# Mutational analysis of an antibody Fv against a *Salmonella enterica* carbohydrate-binding domain-containing protein

Target sequence: FINAAINISNGSLNITNNGAAVLSDSNVTVSGGNISIVSGAGKADLTNATLNSSSGAVSVTAQNGDLTLGAGNISAANNITLNASGKADLTNGTLNSSSGAVSVMAQGGDFLLGAGNG

Starting antibody, heavy and light variable domains: VH: QVQLVQSGAEVKKPGSSVKVSCKASGGSIKVYLISWVRQAPGQGLEWMGWILPILGDTNYAQKFQGRVIITADESSNTAYMELNSLKSEDTAVYYCAKMLTSSVGGMILHGPTTPDIWGQGTMVTVSS VL: DIVLTQTPLSLPVSLGDQASISCRSSQSLVYSGGNNLLHWYLQKPGQSPKLLIYKASNRFSGVPDRFSGSGSGTDFTLKISRVEAEDLGVYFCSQSTPPYPYTFGAGTKLELK

Computed backbone of the complex, before any changes:
Amino acid sequence: FINAAINISNGSLNITNNGAAVLSDSNVTVSGGNISIVSGAGKADLTNATLNSSSGAVSVTAQNGDLTLGAGNISAANNITLNASGKADLTNGTLNSSSGAVSVMAQGGDFLLGAGNG
Amino acid sequence: QVQLVQSGAEVKKPGSSVKVSCKASGGSIKVYLISWVRQAPGQGLEWMGWILPILGDTNYAQKFQGRVIITADESSNTAYMELNSLKSEDTAVYYCAKMLTSSVGGMILHGPTTPDIWGQGTMVTVSS
Amino acid sequence: DIVLTQTPLSLPVSLGDQASISCRSSQSLVYSGGNNLLHWYLQKPGQSPKLLIYKASNRFSGVPDRFSGSGSGTDFTLKISRVEAEDLGVYFCSQSTPPYPYTFGAGTKLELK
């Protein structure tokens, strides 16, 4: 999903792909549930993506690859969790949870943090 | 200050199981990467596995795969390590430990790091 | 598994001496980004290990500046510039380089002559 717009008003969005999960430049809004994205054998690419779960959590997992947020934005009412088996590129990205925790895991690589990352 | 307090010493027979608890204070266990490490008497340290409760994610050393179960209960702020099919060679002090993390702008980052806060240890003795 | 070999296994000192402990890894511990994932601990009898140095050379919070770590790749050194009584115990190196498992050295006992 590149440059896609997805709106779900009742329920969760679950994306599982055996390869890479590419949502670059996409706008995803879920108001009744969670956003869950899993890439199996490739990267999770959220470059310039906007993910918003207004009542739930956002989870993105790259099981065998890097995770790239870049200048993307993730907002959730609850927890935001990013899990990369490789590196996590958070350069110029924004992660905002109104009532939960923000956790990023990159056990096989580094974190890339841009200037002004909060 | 984060502190980890473990359950008391246990004496077990071969073939049985043990479940050691590790209660956190001074912070929420859900965002900690918690490792379990054991030390047999007079021996070095041996990493067993870890859990990150907010993800529900675990990783076990291959040596313990199939015998160890690491869990966490966020409501009691407690992590657990269960070791099954105990043998005399499992006699050791078992430690839980919080992995060193970094925090940037309220984000908690879990890279490859090392334990910084350790529980007091739980002696498990396996004898017939 | 990555094997960490410490030398010496026993290091007798007098208080005020400089002490030097070596840790050699069977594989490079260089992590993506150039950091070396080699760490140092002190364990006193009956106590849990205490972190001294992480990523080869970074002193953990509250650790006195008489402790320093150095080295890269496969060869690492912990130095104590002036040994104090509270420094006595067993020193372990450890590594956290992917892939698992994390491993530890066998230890070096720092003890009075």

## The target site and the starting interface

The target is a carbohydrate-binding domain-containing protein from *Salmonella enterica*; the sequence above may be one domain of it. Structures and outcomes alike are computed here, not measured, so every statement about binding is a prediction. Antibody residues are numbered sequentially along each chain, without a standard antibody scheme.

The site combines target strands, chiefly Ala101 to Ala106 with Thr81 to Asn83, and loops that include Gln107 to Phe111. Its strand face offers the side chains of Val102, Val104 and Met105 beside polar Thr81, Asn83 and Ser103.

In the starting design, heavy-chain CDR-H2 covers the strands. Heavy Trp50 and Leu52 rest on target Met105, Ile54 contacts Asn79, Thr81 and Ser103, Leu55 contacts Thr81, Asn83 and Met105, and Asp57 hydrogen-bonds to Asn83. In CDR-H3, heavy Ile108 and His110 form backbone-to-backbone hydrogen bonds with the target strand, while Leu109 sits among Val104, Phe111 and Leu113. The light chain reaches the loops through Tyr31, Ser32, Pro98, Tyr100 and Tyr102.

## Heavy Val31→His, His110→Ile and Pro112→Thr

Carrying heavy Val31→His, His110→Ile and Pro112→Thr, the complex with the target is predicted to be far less stable than the current lead, the starting design. In that lead, heavy Val31 in CDR-H1 makes only slight contact with target Ala101 and Ser103. His110 in CDR-H3 pairs its backbone with Val104 and Ala106, packs against Met105 and also reaches Gln107 through its backbone. Pro112 lies against Gln107. The mutant yields no reliable docked model, so its new contacts cannot be described, and the loss cannot be assigned to any one mutation. The lead is unchanged.

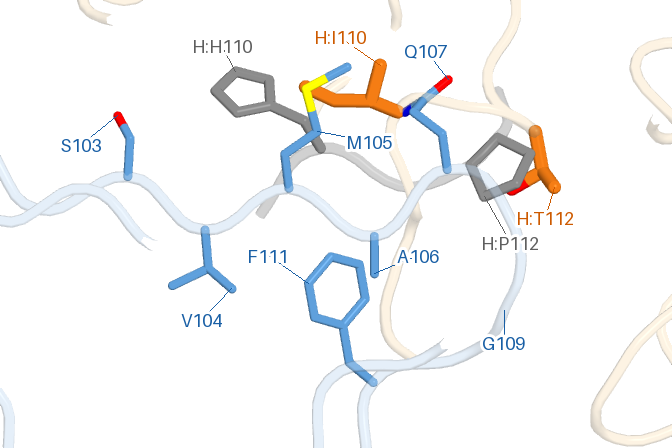
Heavy His110→Ile and Pro112→Thr, with the old side chains gray, the new ones orange and target residues including Val104, Met105 and Gln107 blue; the mutant is laid onto the earlier design's pose. Dashes in these pictures mark polar contacts in a single prediction; some don't hold up in repeat predictions, and the text doesn't count them.

## Heavy Leu52→Phe

If heavy Leu52→Phe goes ahead, the current lead is predicted to remain the better binder of the target, by a plain margin. Leu52, in CDR-H2, packs on target Met105. Phe52 keeps that contact and adds Thr81, but neighbors lose theirs: heavy Ile54 leaves Thr81, Leu55 leaves Met105 and Met107 leaves Leu95. The larger aromatic ring probably crowds this part of the interface, costing more than its extra contact returns. Leu52 stays.

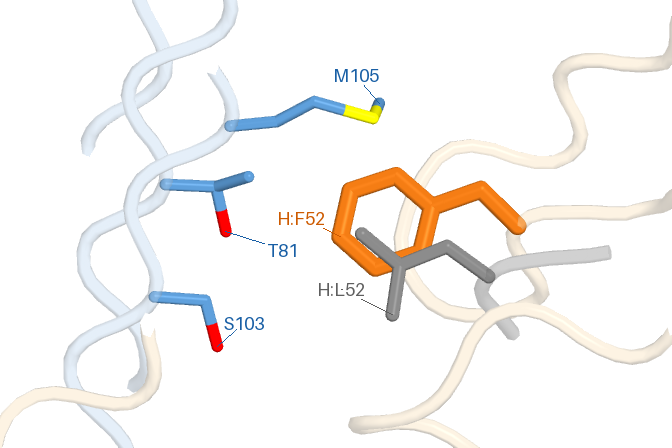
Heavy Leu52→Phe beside target Thr81, Ser103 and Met105.

## Heavy Ile54→Leu with light Ser32→Arg and Tyr102→Gly

With heavy Ile54→Leu, light Ser32→Arg and light Tyr102→Gly, the predicted affinity of the binder for the target falls sharply. Before mutation, heavy Ile54 in CDR-H2 packs on target Asn79, Thr81 and Ser103; light Ser32 in CDR-L1 touches Asp110; and light Tyr102 in CDR-L3 hydrogen-bonds to Gln107. Glycine has no side chain to replace that tyrosine, which may contribute to the loss. Yet the mutant gives no dependable pose, and the three changes cannot be separated. None is carried forward.

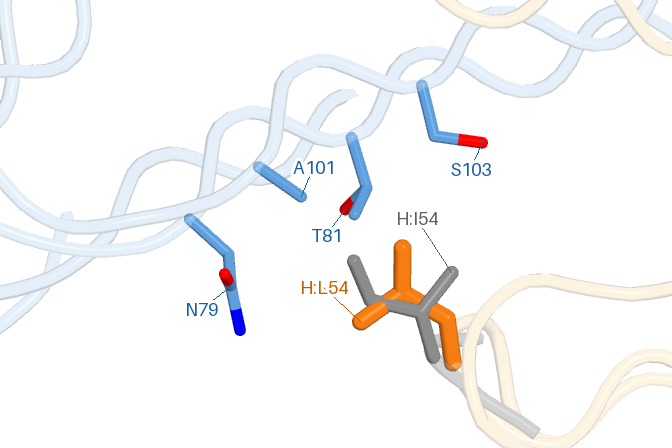
Heavy Ile54→Leu near target Asn79, Thr81, Ala101 and Ser103.

## Heavy Gly105→Ser

For the heavy Gly105→Ser mutant, the interface with the target is predicted to bind about as well as before. Gly105, in CDR-H3, makes little contact with target Gly118. Ser105 packs there and hydrogen-bonds to the backbone of Asn117, while heavy Trp50 gains a contact with Gln107. Against this, the backbone hydrogen bonds from heavy His110 and Gly111 to Gln107 disappear, as does the packing of Pro112 on that residue. The polar serine seems to gain at one edge roughly what is lost at another. The current lead keeps Gly105.

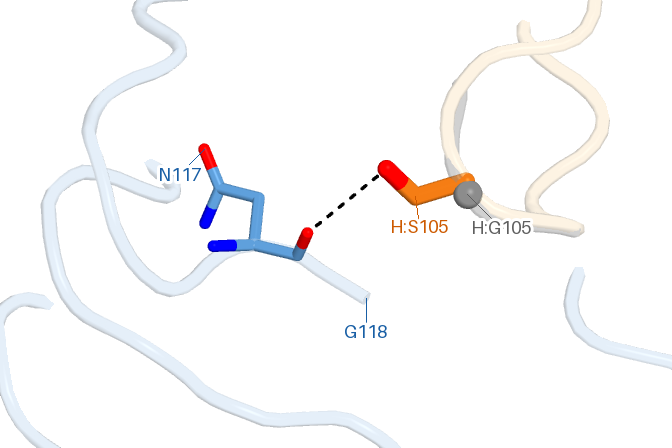
Heavy Gly105→Ser beside target Asn117 and Gly118.

## Heavy Leu55→His and Asp57→Arg with light Pro98→Ser

Modeling suggests that, upon heavy Leu55→His, heavy Asp57→Arg and light Pro98→Ser, the binder gains a large amount of affinity for the target. In CDR-H2, Leu55 packs on target Thr81, Asn83 and Met105. His55 keeps Thr81 and Asn83, exchanges Met105 for Ser103 and Val104, and adds hydrogen bonds to Asn83, to Ser103 and to the backbone of Ser103. Its polar ring plausibly suits these polar neighbors better than leucine does.

At heavy position 57, the hydrogen bond from Asp57 to Asn83 gives way to packing by Arg57. Light Ser98, in CDR-L3, makes less contact with Gln107 and Gly108 than Pro98 did. Elsewhere, heavy His110 and Gly111 lose backbone hydrogen bonds to Gln107, and light Tyr31 loses its hydrogen bond to the backbone of Gly109. The predicted gain belongs to the combination, since this mutant does not separate the three contributions. All three mutations enter the current lead.

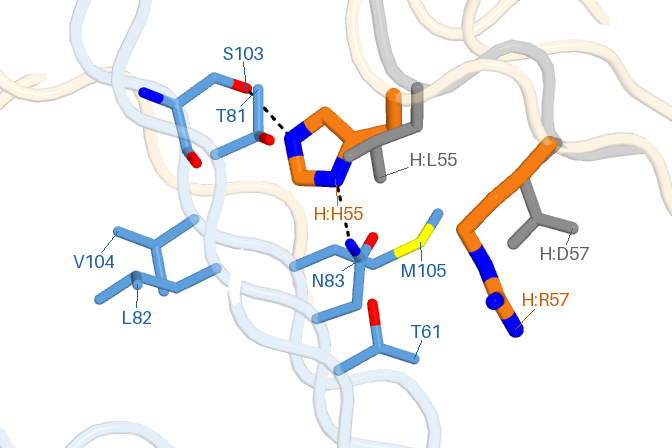
Heavy Leu55→His and Asp57→Arg near target residues including Thr81, Asn83 and Ser103.

## Heavy His55→Leu

Carrying heavy His55→Leu, the complex with the target is predicted to be far less stable than the current lead. This single mutation restores the original leucine while heavy Arg57 and light Ser98 remain. The histidine packs on target Thr81, Asn83, Ser103 and Val104 and hydrogen-bonds to Asn83 and Ser103; leucine's side chain cannot form such hydrogen bonds, a likely part of the loss. No trustworthy pose emerges for the mutant. The comparison isolates His55 as important in this background, though it does not measure what Arg57 or Ser98 adds. His55 stays.

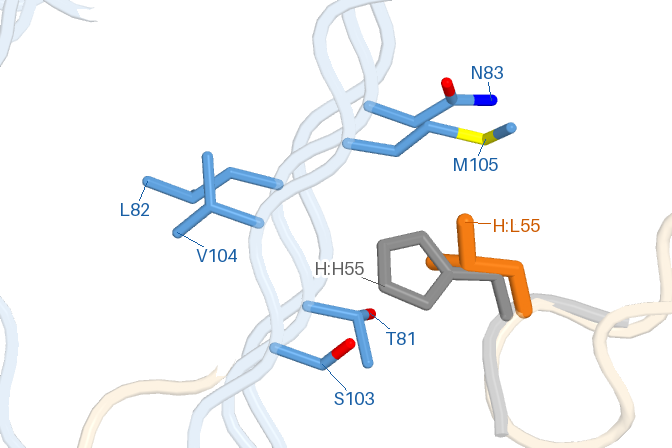
Heavy His55→Leu near target residues including Thr81, Asn83, Ser103 and Val104.

## Heavy Leu33→Phe

If heavy Leu33→Phe goes ahead, the current lead is predicted to be the better binder of the target, again by a plain margin. Leu33 lies in CDR-H1 and packs on target Met105, and so does Phe33. With the listed contact preserved, the contacts do not explain the decline; the greater bulk of phenylalanine may fit less well. Leu33 is retained.

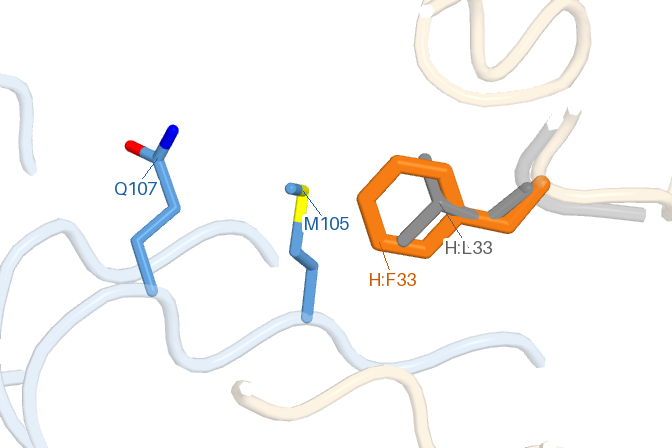
Heavy Leu33→Phe beside target Met105 and Gln107.

## Heavy Leu109→Tyr

With heavy Leu109→Tyr, the predicted affinity of the binder for the target falls sharply. Leu109, in CDR-H3, packs on target Val104, Phe111 and Leu113. Tyr109 retains the first two but loses Leu113. Heavy Met107 picks up a contact with Leu113, and light Ser32 gains a hydrogen bond to Asp110, yet neither rescues the prediction. Tyrosine's larger, partly polar side chain is probably a poorer match for this greasy cluster. The lead keeps Leu109.

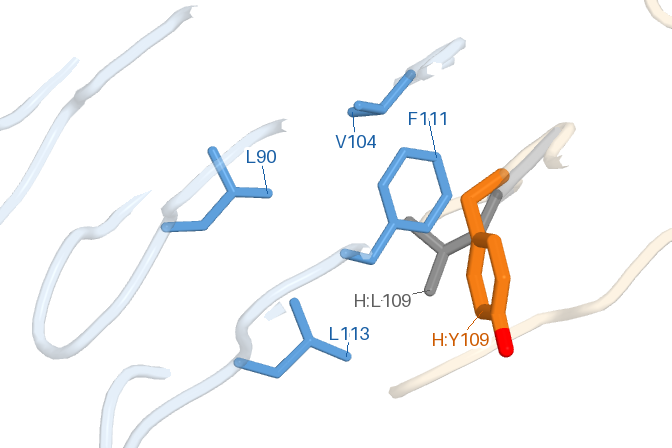
Heavy Leu109→Tyr among target Leu90, Val104, Phe111 and Leu113.

## Heavy Leu33→Ser, Arg57→Trp and Ile108→Ala

For the heavy Leu33→Ser, Arg57→Trp and Ile108→Ala mutant, the interface with the target is predicted to bind far worse. In the current lead, Leu33 packs on target Met105, Arg57 packs on Asn83, and Ile108 in CDR-H3 makes backbone-to-backbone hydrogen bonds with Val102 and Val104. Serine and alanine are both smaller than the residues they replace, so lost hydrophobic bulk may contribute. The mutant's docked arrangement is too uncertain to compare contacts, and the three effects remain entangled. The lead is unchanged.

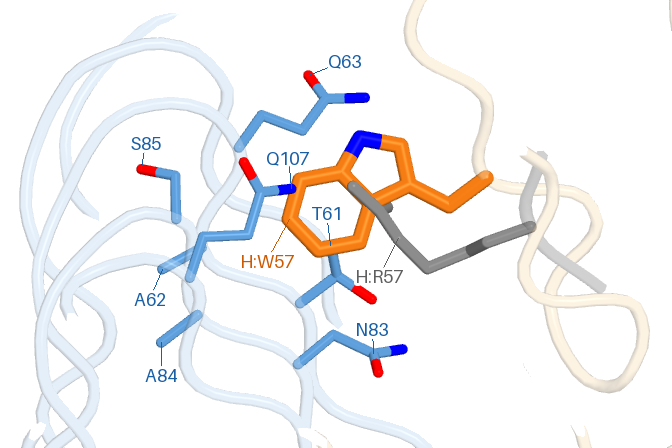
Heavy Arg57→Trp near target residues including Thr61, Asn83 and Gln107.

## Heavy Ile108→Val

Modeling suggests that, upon heavy Ile108→Val, the binder retains about the same affinity for the target. Val108 preserves the backbone-to-backbone hydrogen bonds with target Val102 and Val104. There are modest gains elsewhere: heavy Lys30 hydrogen-bonds to Asn79, heavy Met107 touches Asn117, and light Tyr100 hydrogen-bonds to Gln107. They bring no clear predicted advantage. Valine is only slightly smaller than isoleucine and similarly hydrophobic, which probably explains the tolerance. Ile108 remains in the lead.

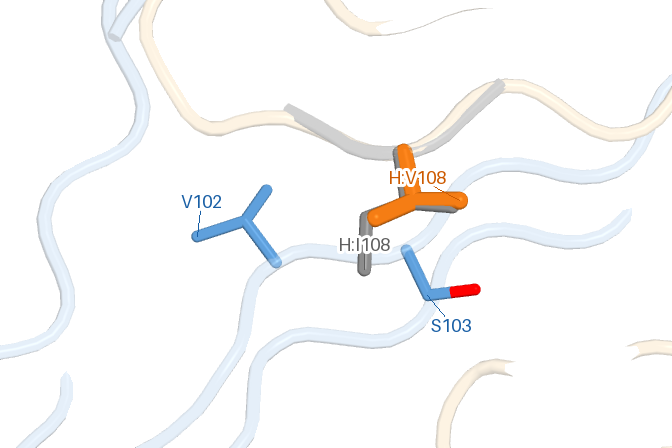
Heavy Ile108→Val beside target Val102 and Ser103.

## Heavy Pro112→Gly

Carrying heavy Pro112→Gly, the complex with the target is predicted to be more stable than the current lead, by a plain margin. Pro112, near the end of CDR-H3, makes only light contact with target Ala106, Gln107 and Gly109. Gly112 forms a backbone-to-backbone hydrogen bond with Gln107. On the same target residue, light Ser98 gains a hydrogen bond and packing, and light Tyr100 gains packing. Heavy Ile54 loses its contact with Thr81. Glycine's freer backbone probably permits the new hydrogen bond. Gly112 joins the current lead.

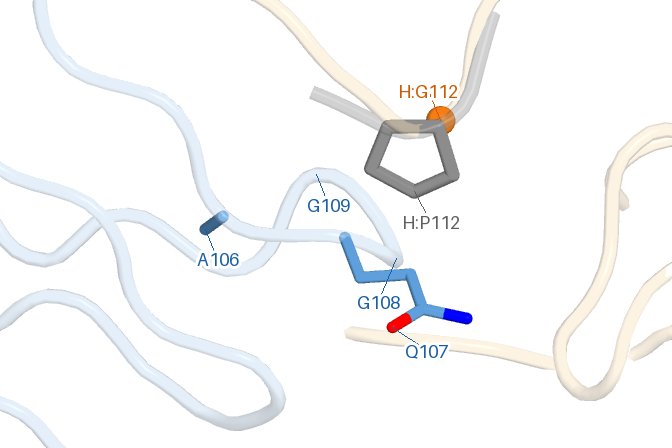
Heavy Pro112→Gly near target Ala106, Gln107, Gly108 and Gly109.

## Heavy His110→Pro

If heavy His110→Pro goes ahead, the current lead is predicted to be by far the better binder of the target. His110 hydrogen-bonds to target Ser103, packs on Met105 and pairs its backbone with Val104 and Ala106. Proline's ring restricts the backbone and removes its N–H group, so it is probably ill suited to this pairing. The mutant has no dependable pose from which to check the replacement contacts. His110 stays.

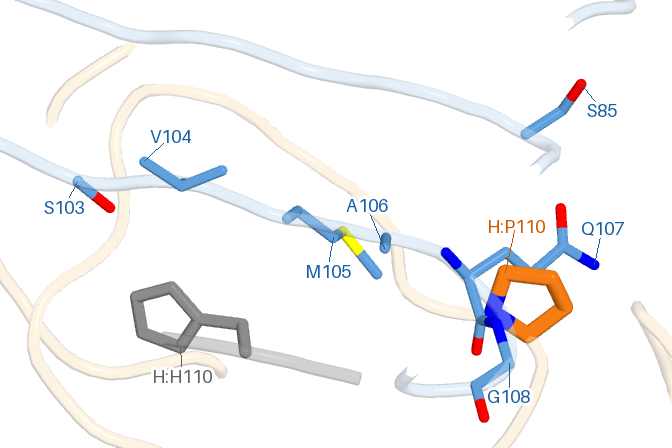
Heavy His110→Pro near target residues including Ser103, Val104, Met105 and Ala106, with the mutant laid onto the earlier design's pose.

## Heavy Leu33→Asn and Gly112→Ser with light Ser32→Ala

With heavy Leu33→Asn, heavy Gly112→Ser and light Ser32→Ala, the predicted affinity of the binder for the target falls sharply. Heavy Leu33 has only a slight contact with target Met105 in this lead, and Asn33 has no steady one. Ser112 exchanges the glycine's backbone-to-backbone hydrogen bond for one from its side chain to the backbone of Gln107. Light Ala32 makes less contact with Asp110 than Ser32 did.

Heavy Arg57 gains a hydrogen bond to Gln107 and Leu109 regains Leu113, but light Ser98 and Tyr100 lose their contacts with Gln107. That loss may matter, although no single mutation can be blamed. The lead is unchanged.

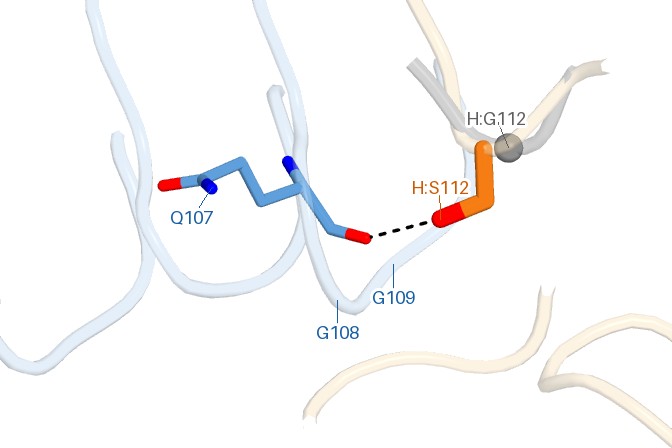
Heavy Gly112→Ser beside target Gln107, Gly108 and Gly109.

## Heavy Gly111→Arg

For the heavy Gly111→Arg mutant, the interface with the target is predicted to bind far worse. Gly111, in CDR-H3, lies lightly against target Ala106 through Gly109. Arg111 packs on Phe111, and heavy Ile54, Met107 and Leu109 gain contacts with Thr81, Val104 and Leu113 respectively. However, heavy Gly112 loses its backbone hydrogen bond with Gln107, and light Ser98 loses both its hydrogen bond and its packing there. A long, charged side chain in place of glycine probably disturbs this close-fitting region. Gly111 stays.

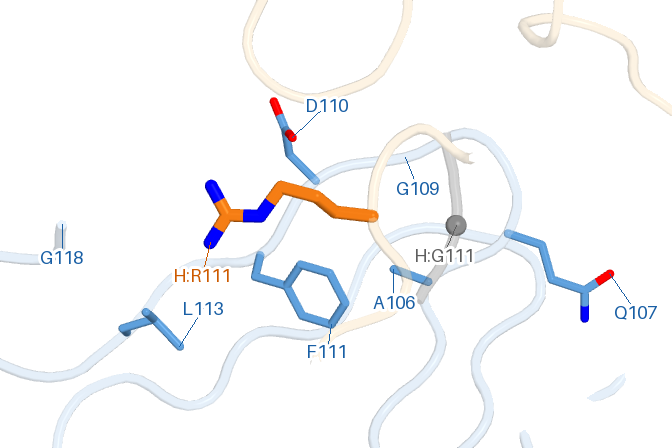
Heavy Gly111→Arg near target residues including Gln107, Asp110 and Phe111.

## Light Ser98→Leu

Modeling suggests that, upon light Ser98→Leu, the binder retains about the same affinity for the target. Leu98 gives up serine's hydrogen bond to Gln107 but still packs there and adds Gly108. Light Tyr100 exchanges packing on Gln107 for a hydrogen bond to it, and heavy Ile54 regains Thr81. Leucine's added hydrophobic contact may offset the lost polar one. Ser98 remains in the lead.

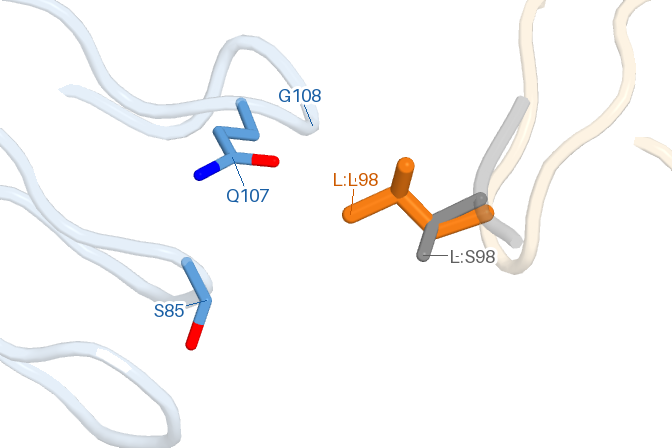
Light Ser98→Leu beside target Ser85, Gln107 and Gly108.

## The final design

The overall best design carries heavy His55, Arg57 and Gly112 with light Ser98, and is predicted to bind far better than the starting antibody.

Final antibody, heavy and light variable domains: VH: QVQLVQSGAEVKKPGSSVKVSCKASGGSIKVYLISWVRQAPGQGLEWMGWILPIHGRTNYAQKFQGRVIITADESSNTAYMELNSLKSEDTAVYYCAKMLTSSVGGMILHGGTTPDIWGQGTMVTVSS VL: DIVLTQTPLSLPVSLGDQASISCRSSQSLVYSGGNNLLHWYLQKPGQSPKLLIYKASNRFSGVPDRFSGSGSGTDFTLKISRVEAEDLGVYFCSQSTSPYPYTFGAGTKLELK

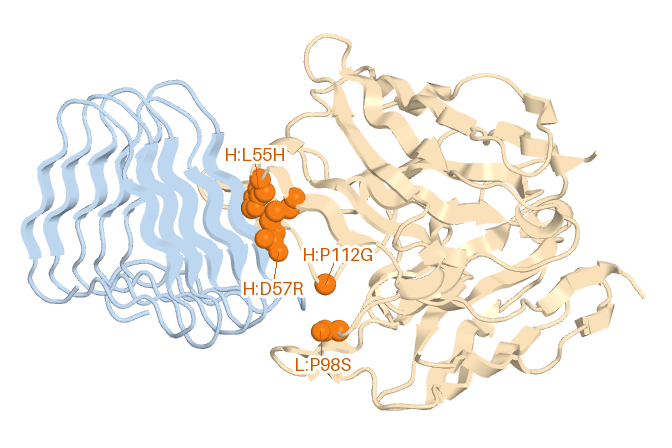
The whole final complex, with the target pale blue, the binder pale orange and the side chains that differ from the start shown as orange spheres.

## What this target favors in a binder

The predictions favor a polar side chain at heavy position 55, facing target Thr81, Asn83 and Ser103. Histidine has the clearest support, because returning it alone to leucine causes a large predicted loss. Arg57 and light Ser98 arrived alongside it, so their separate value is unknown; light position 98 also accepts leucine.

Around target Met105, the predictions favor leucine over phenylalanine at heavy positions 33 and 52. Leu109 suits the hydrophobic patch of Val104, Phe111 and Leu113 better than tyrosine. Position 108 accepts isoleucine or valine, both able to keep the backbone pairing with Val102 and Val104; alanine was modeled only within a failing combination.

His110 joins that backbone pairing and also reaches Ser103 and Met105, and proline there is strongly disfavored. Toward Gln107, glycine is favored over arginine at position 111 and over proline at 112. Serine and threonine at 112 appeared only in combinations that fared badly, so their own effects remain open. Position 105 is more permissive, accepting glycine or serine.

Overall, the predictions favor polar contacts to Ser103 and Asn83, compact hydrophobic residues over the greasy surface, and an unobstructed CDR-H3 backbone beside the target strand and Gln107. They advise against added bulk at heavy positions 33, 52 and 111, and against proline where the backbone must pair.